User: The target is a nitroreductase family deazaflavin-dependent oxidoreductase from Catellatospora.

Target sequence: MTESSEYAYLSTVGRNTGEWHTVEIWYAVRGGVSYLLSGDREHADWVRNILANPQVLWRIGGPRELTADGAVPAEARPVTGDPYAEAEARRLLAARYQGWREGDELSDWAATAMVVAVHPSY

Starting minibinder: RVSRAARSREIYRRFRALAASLGVSVRDIDRSRLSPERLDRIVSQLEEQIASLPPGVEPDSPEAIERLRRFLAINYGGSRELLEAFVRAVLR

Folding the sequences together gives this model.
């Protein structure tokens, strides 16, 4: 049985420090893309960091340590101009972490958070 | 049921008292910059998370508190002690 890992780890370059910073985060995968929601939207430090530098390190599961160990290079960007991808990401996250099912209303978090896509670098 | 703004103010007062009792500095609390609008959003989203806890998990259990603390850490950041104080303030 694979790790149905509850968390992933995103390492971003600090916009002020130039240093790597790792956060634990919720995620959902569709079509080789990982989607994240930021409840604090553009005010979250990791979001501000990816807006300054979209090159990130990405690890699904593994040790619950805030490190980039075992992470792969990826590009993280807000989803803009693609309302279908955005809506799908919101449903995937709500279903995975909040028990959302088709026909339910989305929570305020899922409906209003900023959607970010993580594309592993190939 | 009290207004959302009144509830958020009450939660904030409780949060400050709990954080202070845990030794969290006033500077760290003030740095959180909880505007009324942001506070209302955070409280609403945390209450939604409480409502979506798995069956059989009591909201005030250590497991639930940790899950709720992690939700806040993911979305809003903050120290473990500060976030736990905020969770406890919402749970009443």
């Amino acid at each position: 049985m694979t790790e149905s890992s509850e968390y992933a780890y995103l390492s971003t370059v600090g916009r002020n420090t130039g240093e790597w910073h790792t956060v634990e985060i919720w995620y959902a995968v569709r079509g080789g893309v990982s989607y994240l929601l930021s409840g604090d939207r553009e005010h979250a430090d990791w979001v501000r960091n990816i807006l300054a530098n979209p090159q990130v390190l990405w690890r699904i599961g593994g040790p619950r340590e805030l490190t980039a160990d075992g992470a792969v290079p990826a590009e993280a960007r807000p989803v803009t101009g693609d309302p279908y991808a955005e809506a799908e990401a919101r449903r995937l996250l709500a279903a995975r972490y909040q028990g959302w099912r088709e026909g339910d209303e989305l929570s305020d978090w899922a409906a209003t958070a900023m959607v970010v896509a993580v594309h592993p670098s190939y | 049921r009290v207004s959302r703004a009144a509830r958020s103010r009450e939660i904030y007062r409780r949060f400050r008292a709990l954080a202070a009792s845990l030794g969290v500095s006033v500077r760290d609390i003030d740095r959180s910059r909880l505007s009324p609008e942001r506070l209302d959003r955070i409280v609403s989203q945390l209450e939604e998370q409480i409502a979506s806890l798995p069956p059989g998990v009591e909201p005030d259990s250590p497991e639930a508190i940790e899950r709720l603390r992690r939700f806040l850490a993911i979305n809003y950041g903050g120290s473990r002690e500060l976030l736990e104080a905020f969770v406890r303030a919402v749970l009443r």

Advisor: All structures and effects on binding described here come from computational prediction, not laboratory measurement.

User: Asn75, on the binder's fourth helix, nestles against the target's Gly39 and Trp109, hydrogen-bonding to Trp109 and the backbone of Gly39 and Asp40. What would you anticipate from N75H?

Advisor: A steep decline in predicted binding, so the starting design remains the template. The mutant has no reliable placement. A histidine ring probably cannot reproduce the amide's fit against this target loop.

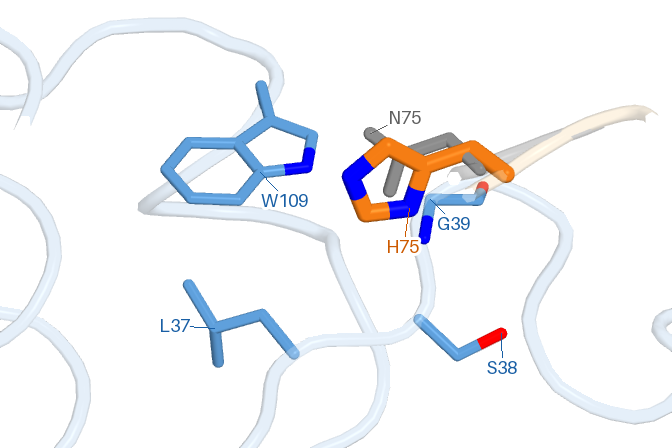
N75H overlaid on the template's pose, with the old side chain gray, the new one orange, and target Leu37, Ser38, Gly39 and Trp109 blue. These views use one predicted model apiece and draw its polar contacts as dashes; the description keeps to bonds found in a majority of the models.

User: Gln49, on the binder's third helix, hydrogen-bonds to target Gln98. Would you expect Q49W to loosen the hold?

Advisor: Yes, the modelled hold loosens greatly. No convincing complex emerges, perhaps because the bulky indole does not fit where the slender glutamine sits.

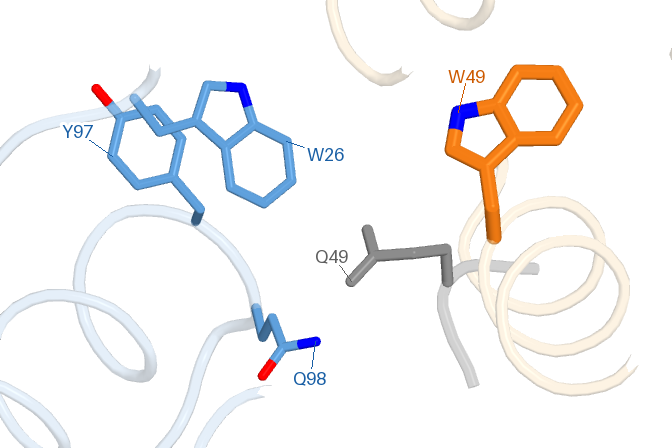
Q49W overlaid on the template's pose, beside target Trp26, Tyr97 and Gln98.

User: Ile74, on the binder's fourth helix, rests against target Tyr7, Ile25 and Trp26. Say whether I74R raises binding.

Advisor: It doesn't; predicted binding falls sharply, and the binder's position becomes uncertain. A long, charged side chain is likely a poor match for this largely nonpolar patch.

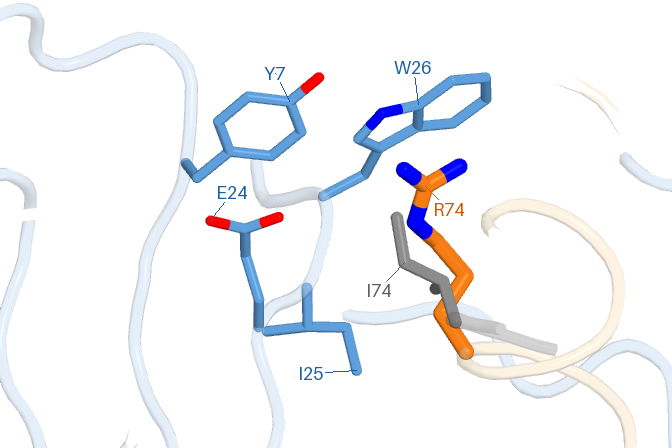
I74R with target Tyr7, Glu24, Ile25 and Trp26.

User: Ser52, on the binder's third helix, touches target Gln98. What outcome do you anticipate for S52A?

Advisor: A predicted improvement, and this mutant becomes the template. Ala52 touches the same glutamine, so the contacts alone don't explain the gain. Alanine's stronger preference for helices may steady this part of the binder.

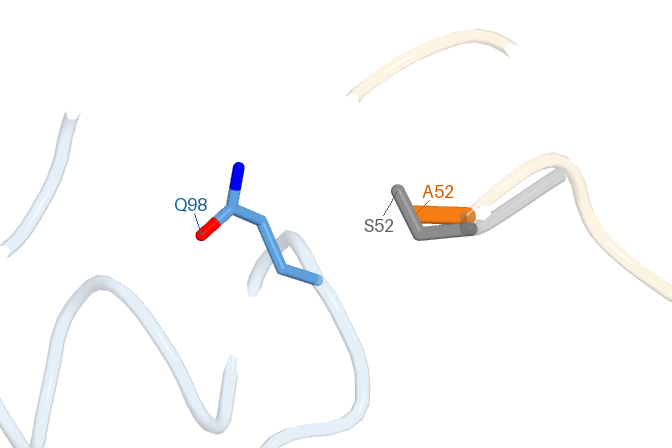
S52A beside target Gln98.

User: Arg70, on the binder's fourth helix, forms a salt bridge with target Glu24 and lies against Tyr7 and the similarly charged Arg64. Would R70F weaken the grip?

Advisor: Yes, the computed grip is far weaker, with no dependable bound arrangement. Losing the salt bridge probably costs more than is gained by removing a positive charge near target Arg64.

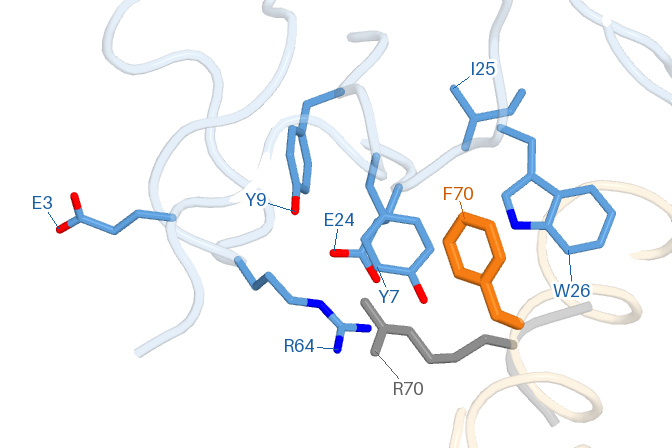
R70F among target residues including Tyr7, Glu24 and Arg64.

User: Gln45, on the binder's third helix, contacts target Asp108 and Trp109 and hydrogen-bonds to the aspartate. Does Q45R raise binding?

Advisor: It doesn't; predicted binding is about flat, and the template keeps Gln45. Arg45 forms a salt bridge with target Asp108, touches Trp109, and hydrogen-bonds to Thr112 and the Gly39 backbone. Losses elsewhere may offset this: binder Glu48 gives up its bond to the target's Trp109 backbone, while binder Arg70 and Tyr76 stop resting on target Arg64 and Gly39, respectively.

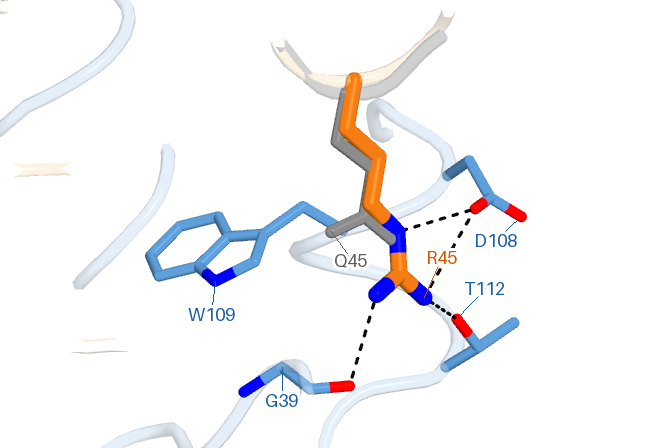
Q45R with target Gly39, Asp108, Trp109 and Thr112.

User: Binder Asn75 still bonds to target Gly39, Asp40 and Trp109. What would you expect from a smaller residue, as in N75S?

Advisor: A large drop in predicted binding. The mutant finds no well-defined position on the target. Serine is polar, but probably too short to span the partners that asparagine links.

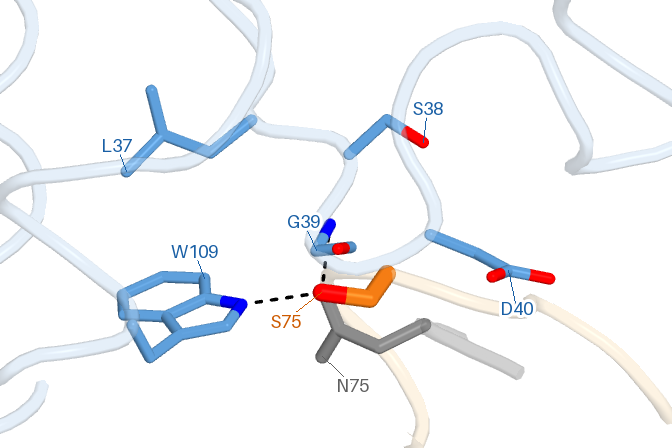
N75S with target Leu37, Ser38, Gly39, Asp40 and Trp109.

User: Would I74A, trimming the binder side chain that meets target Tyr7, Ile25 and Trp26, loosen the hold?

Advisor: No, it tightens the modelled hold, and I74A joins S52A in the template. Ala74 still touches target Ile25, and its backbone gains a hydrogen bond to target Trp46. The contacts with Tyr7 and Trp26 disappear, as does the bond from binder Gln49 to target Gln98. A small side chain may let the helix backbone settle closer.

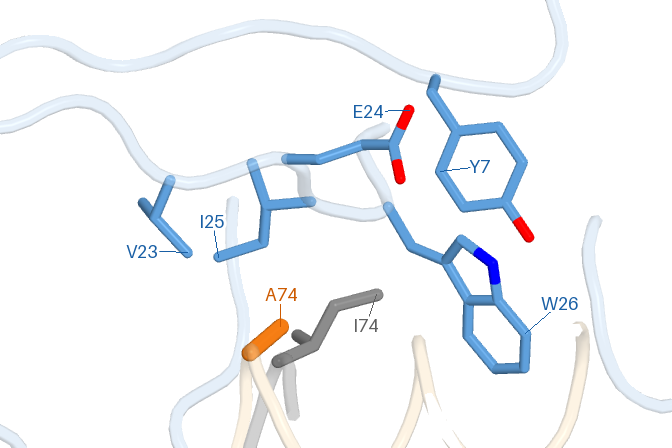
I74A with target Tyr7, Val23, Glu24, Ile25 and Trp26.

User: Binder Gln45 still leans on target Asp108 and Trp109, with a hydrogen bond to the former. Say whether Q45H raises binding.

Advisor: It does in the predictions, so Q45H is carried forward too. His45 keeps the same contacts, which leaves the cause unclear. Its flat, less flexible ring may sit better against target Trp109 while preserving the bond to Asp108.

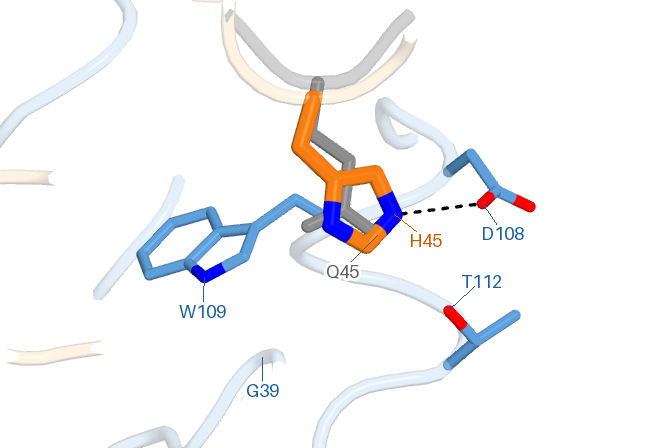
Q45H with target Gly39, Asp108, Trp109 and Thr112.

User: Binder Arg70 pairs with target Glu24, alongside Tyr7 and Arg64. What would you anticipate from R70Y?

Advisor: A decline in computed binding. Tyr70 lies against target Glu24 but cannot offer an opposite charge, which likely explains the loss. Binder Gln49 regains its hydrogen bond to target Gln98, apparently without making up the difference.

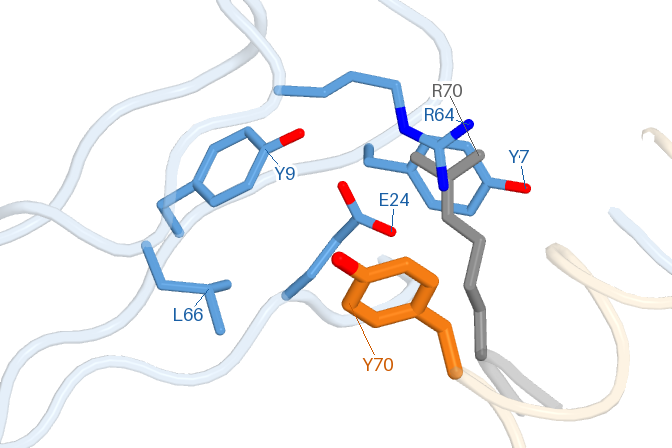
R70Y with target Tyr7, Tyr9, Glu24, Arg64 and Leu66.

User: Binder Ala52 touches target Gln98. Would you expect A52L to loosen the hold?

Advisor: No, the predicted hold is essentially unchanged, and alanine stays. Leu52 meets the same glutamine and finds no new partner, suggesting that extra bulk is tolerated here but adds little.

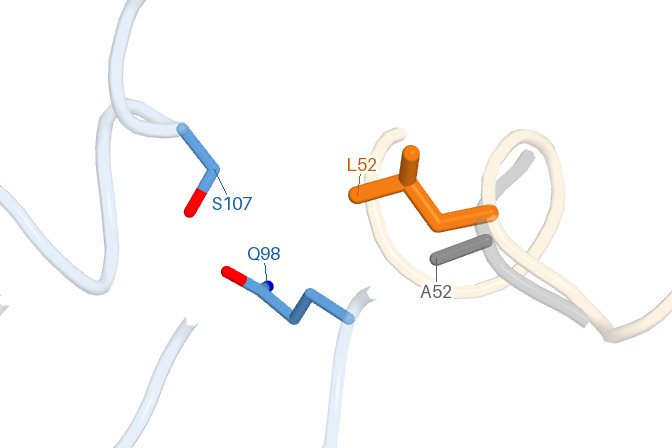
A52L beside target Gln98 and Ser107.

User: Arg67, on the binder's fourth helix, makes a salt bridge with target Glu6 and a hydrogen bond to the Tyr97 backbone. Does R67I strengthen binding?

Advisor: It doesn't; modelled binding is much weaker. Ile67 makes no lasting contact with the target. It seems to lack both the reach and the polar chemistry that these partners need.

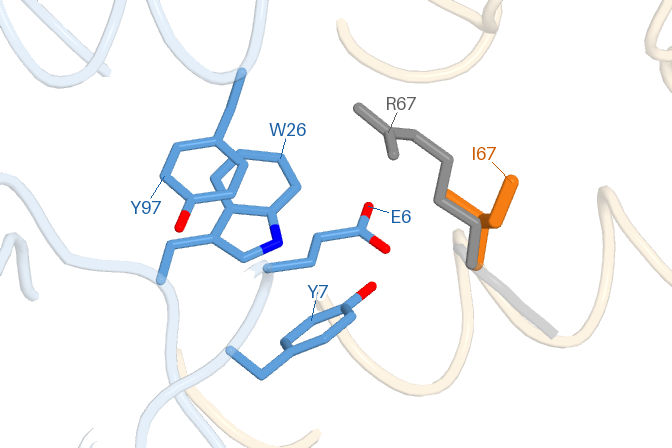
R67I with target Glu6, Tyr7, Trp26 and Tyr97.

User: Binder Ala74 touches target Ile25 and bonds through its backbone to Trp46. What outcome would A74K have?

Advisor: A severe predicted decline, with no trustworthy docking arrangement. Like arginine earlier, lysine probably forces length and charge into a snug site better suited to a methyl group.

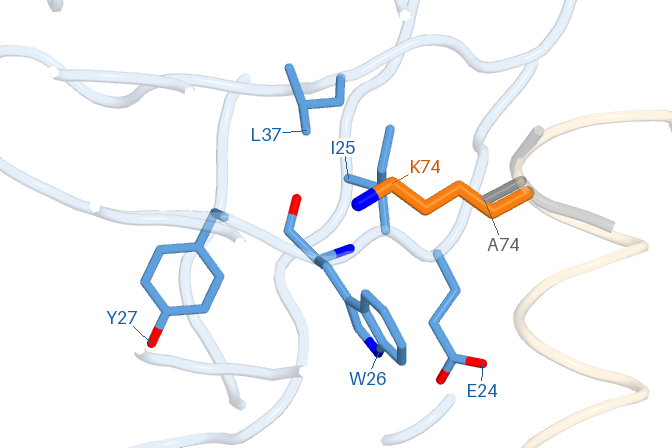
A74K overlaid on the template's pose, near target Glu24, Ile25, Trp26, Tyr27 and Leu37.

User: The binder's Arg41, on its third helix, pairs with target Asp40 in the starting design but now sits near the target's own Arg41. Would R41D weaken the grip?

Advisor: Yes, the expected grip is far weaker, and the bound position is unresolved. The template's contacts don't explain this, since reversing the charge should relieve repulsion. Aspartate might instead be repelled by target Asp40 or Asp108, or destabilize the binder's helix.

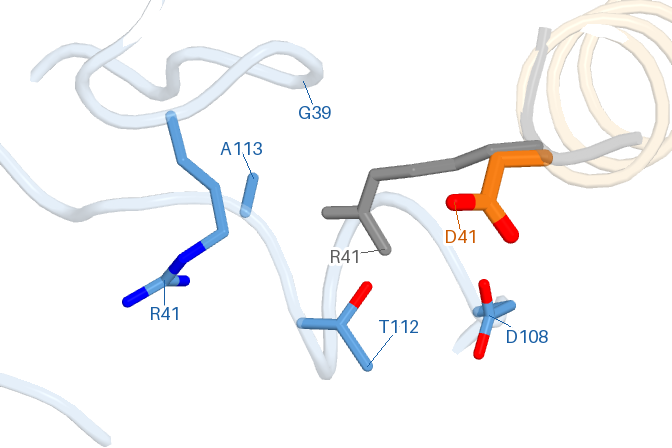
Binder R41D overlaid on the template's pose, near target Gly39, Arg41, Asp108, Thr112 and Ala113.

User: Binder Arg70 retains its salt bridge to target Glu24 and its contacts with Tyr7 and Arg64. Say whether R70W raises binding.

Advisor: It doesn't; it greatly lowers predicted binding. Trp70 rests on target Glu24 and Leu66, without the charge pairing. Phenylalanine, tyrosine and tryptophan all fall short, suggesting that aromatic surface cannot replace the salt bridge.

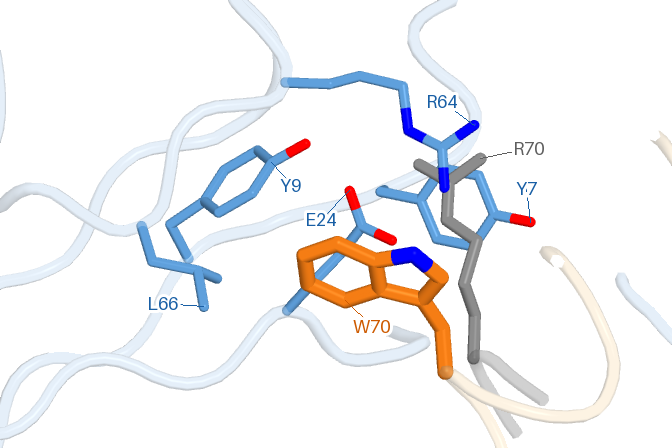
R70W with target Tyr7, Tyr9, Glu24, Arg64 and Leu66.

User: Binder Asn75 continues to link target Gly39, Asp40 and Trp109. What do you anticipate from N75S now that the template carries Ala74 and His45?

Advisor: Again, a large computed decline. Ser75 keeps the backbone bond to target Asp40 and a hydrogen bond to Trp109, but loses the bond to Gly39 and the close fit against Gly39 and Trp109. Those interactions appear to be what makes asparagine valuable.

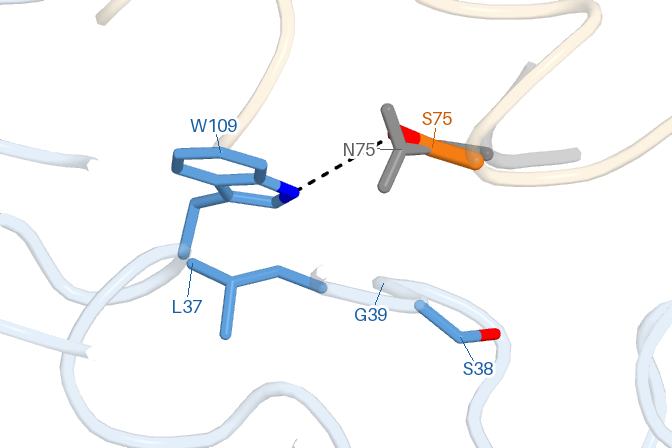
N75S with target Leu37, Ser38, Gly39 and Trp109.

User: Binder His45 sits against target Asp108 and Trp109, hydrogen-bonded to the aspartate. Would you expect H45Y to loosen the hold?

Advisor: Yes, the predicted hold loosens drastically. Tyr45 touches target Gly39 and Trp109 but loses Asp108. Binder Asn75 also loses its backbone bond to target Asp40, and binder Tyr76 its contact with Gly39. The larger ring may wedge the fourth helix away from that target loop.

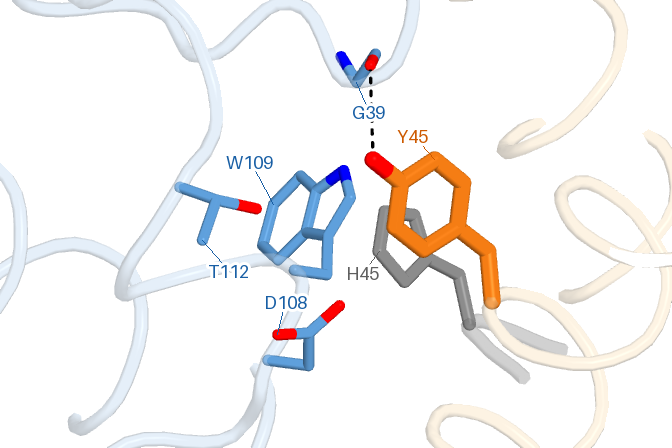
H45Y with target Gly39, Asp108, Trp109 and Thr112.

User: Which design comes out best overall?

Advisor: The template carrying Q45H, S52A and I74A, which is predicted to bind far better than the starting design.

Its sequence: RVSRAARSREIYRRFRALAASLGVSVRDIDRSRLSPERLDRIVSHLEEQIAALPPGVEPDSPEAIERLRRFLAANYGGSRELLEAFVRAVLR

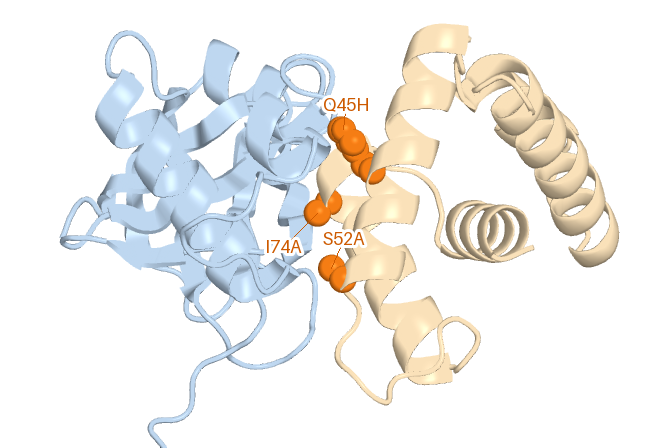
The whole final complex, with the target pale blue, the binder pale orange, and binder His45, Ala52 and Ala74 side chains as orange spheres.

User: What does this target want from a binder?

Advisor: The predictions favor a close polar fit around the target's Gly39, Asp40, Asp108 and Trp109. In the binder, that means asparagine at 75, rather than histidine or serine, and histidine at 45, where glutamine does less well, arginine only matches glutamine, and tyrosine is very costly. They favor alanine at 74, apparently letting the backbone approach target Trp46, and alanine or leucine over serine at 52. Arginines at 67 and 70 complement target Glu6 and Glu24, and arginine is much preferred to aspartate at 41.

Other modelled contacts come from unmutated positions, so their importance is untested. Binder Arg38 pairs with target Asp40, binder Glu48 bonds to the backbone of target Asp108 and Trp109, binder Phe71 lies against target Trp26 and Trp109, and binder Tyr76 covers target Gly39 and Asp40.

The predictions argue against long, positively charged side chains at binder position 74, tryptophan at 49, aromatics at 70 and isoleucine at 67. They favor side chains that fit their site and preserve the neighboring bonds to the target's Gly39 and Asp40 loop over those that simply add bulk.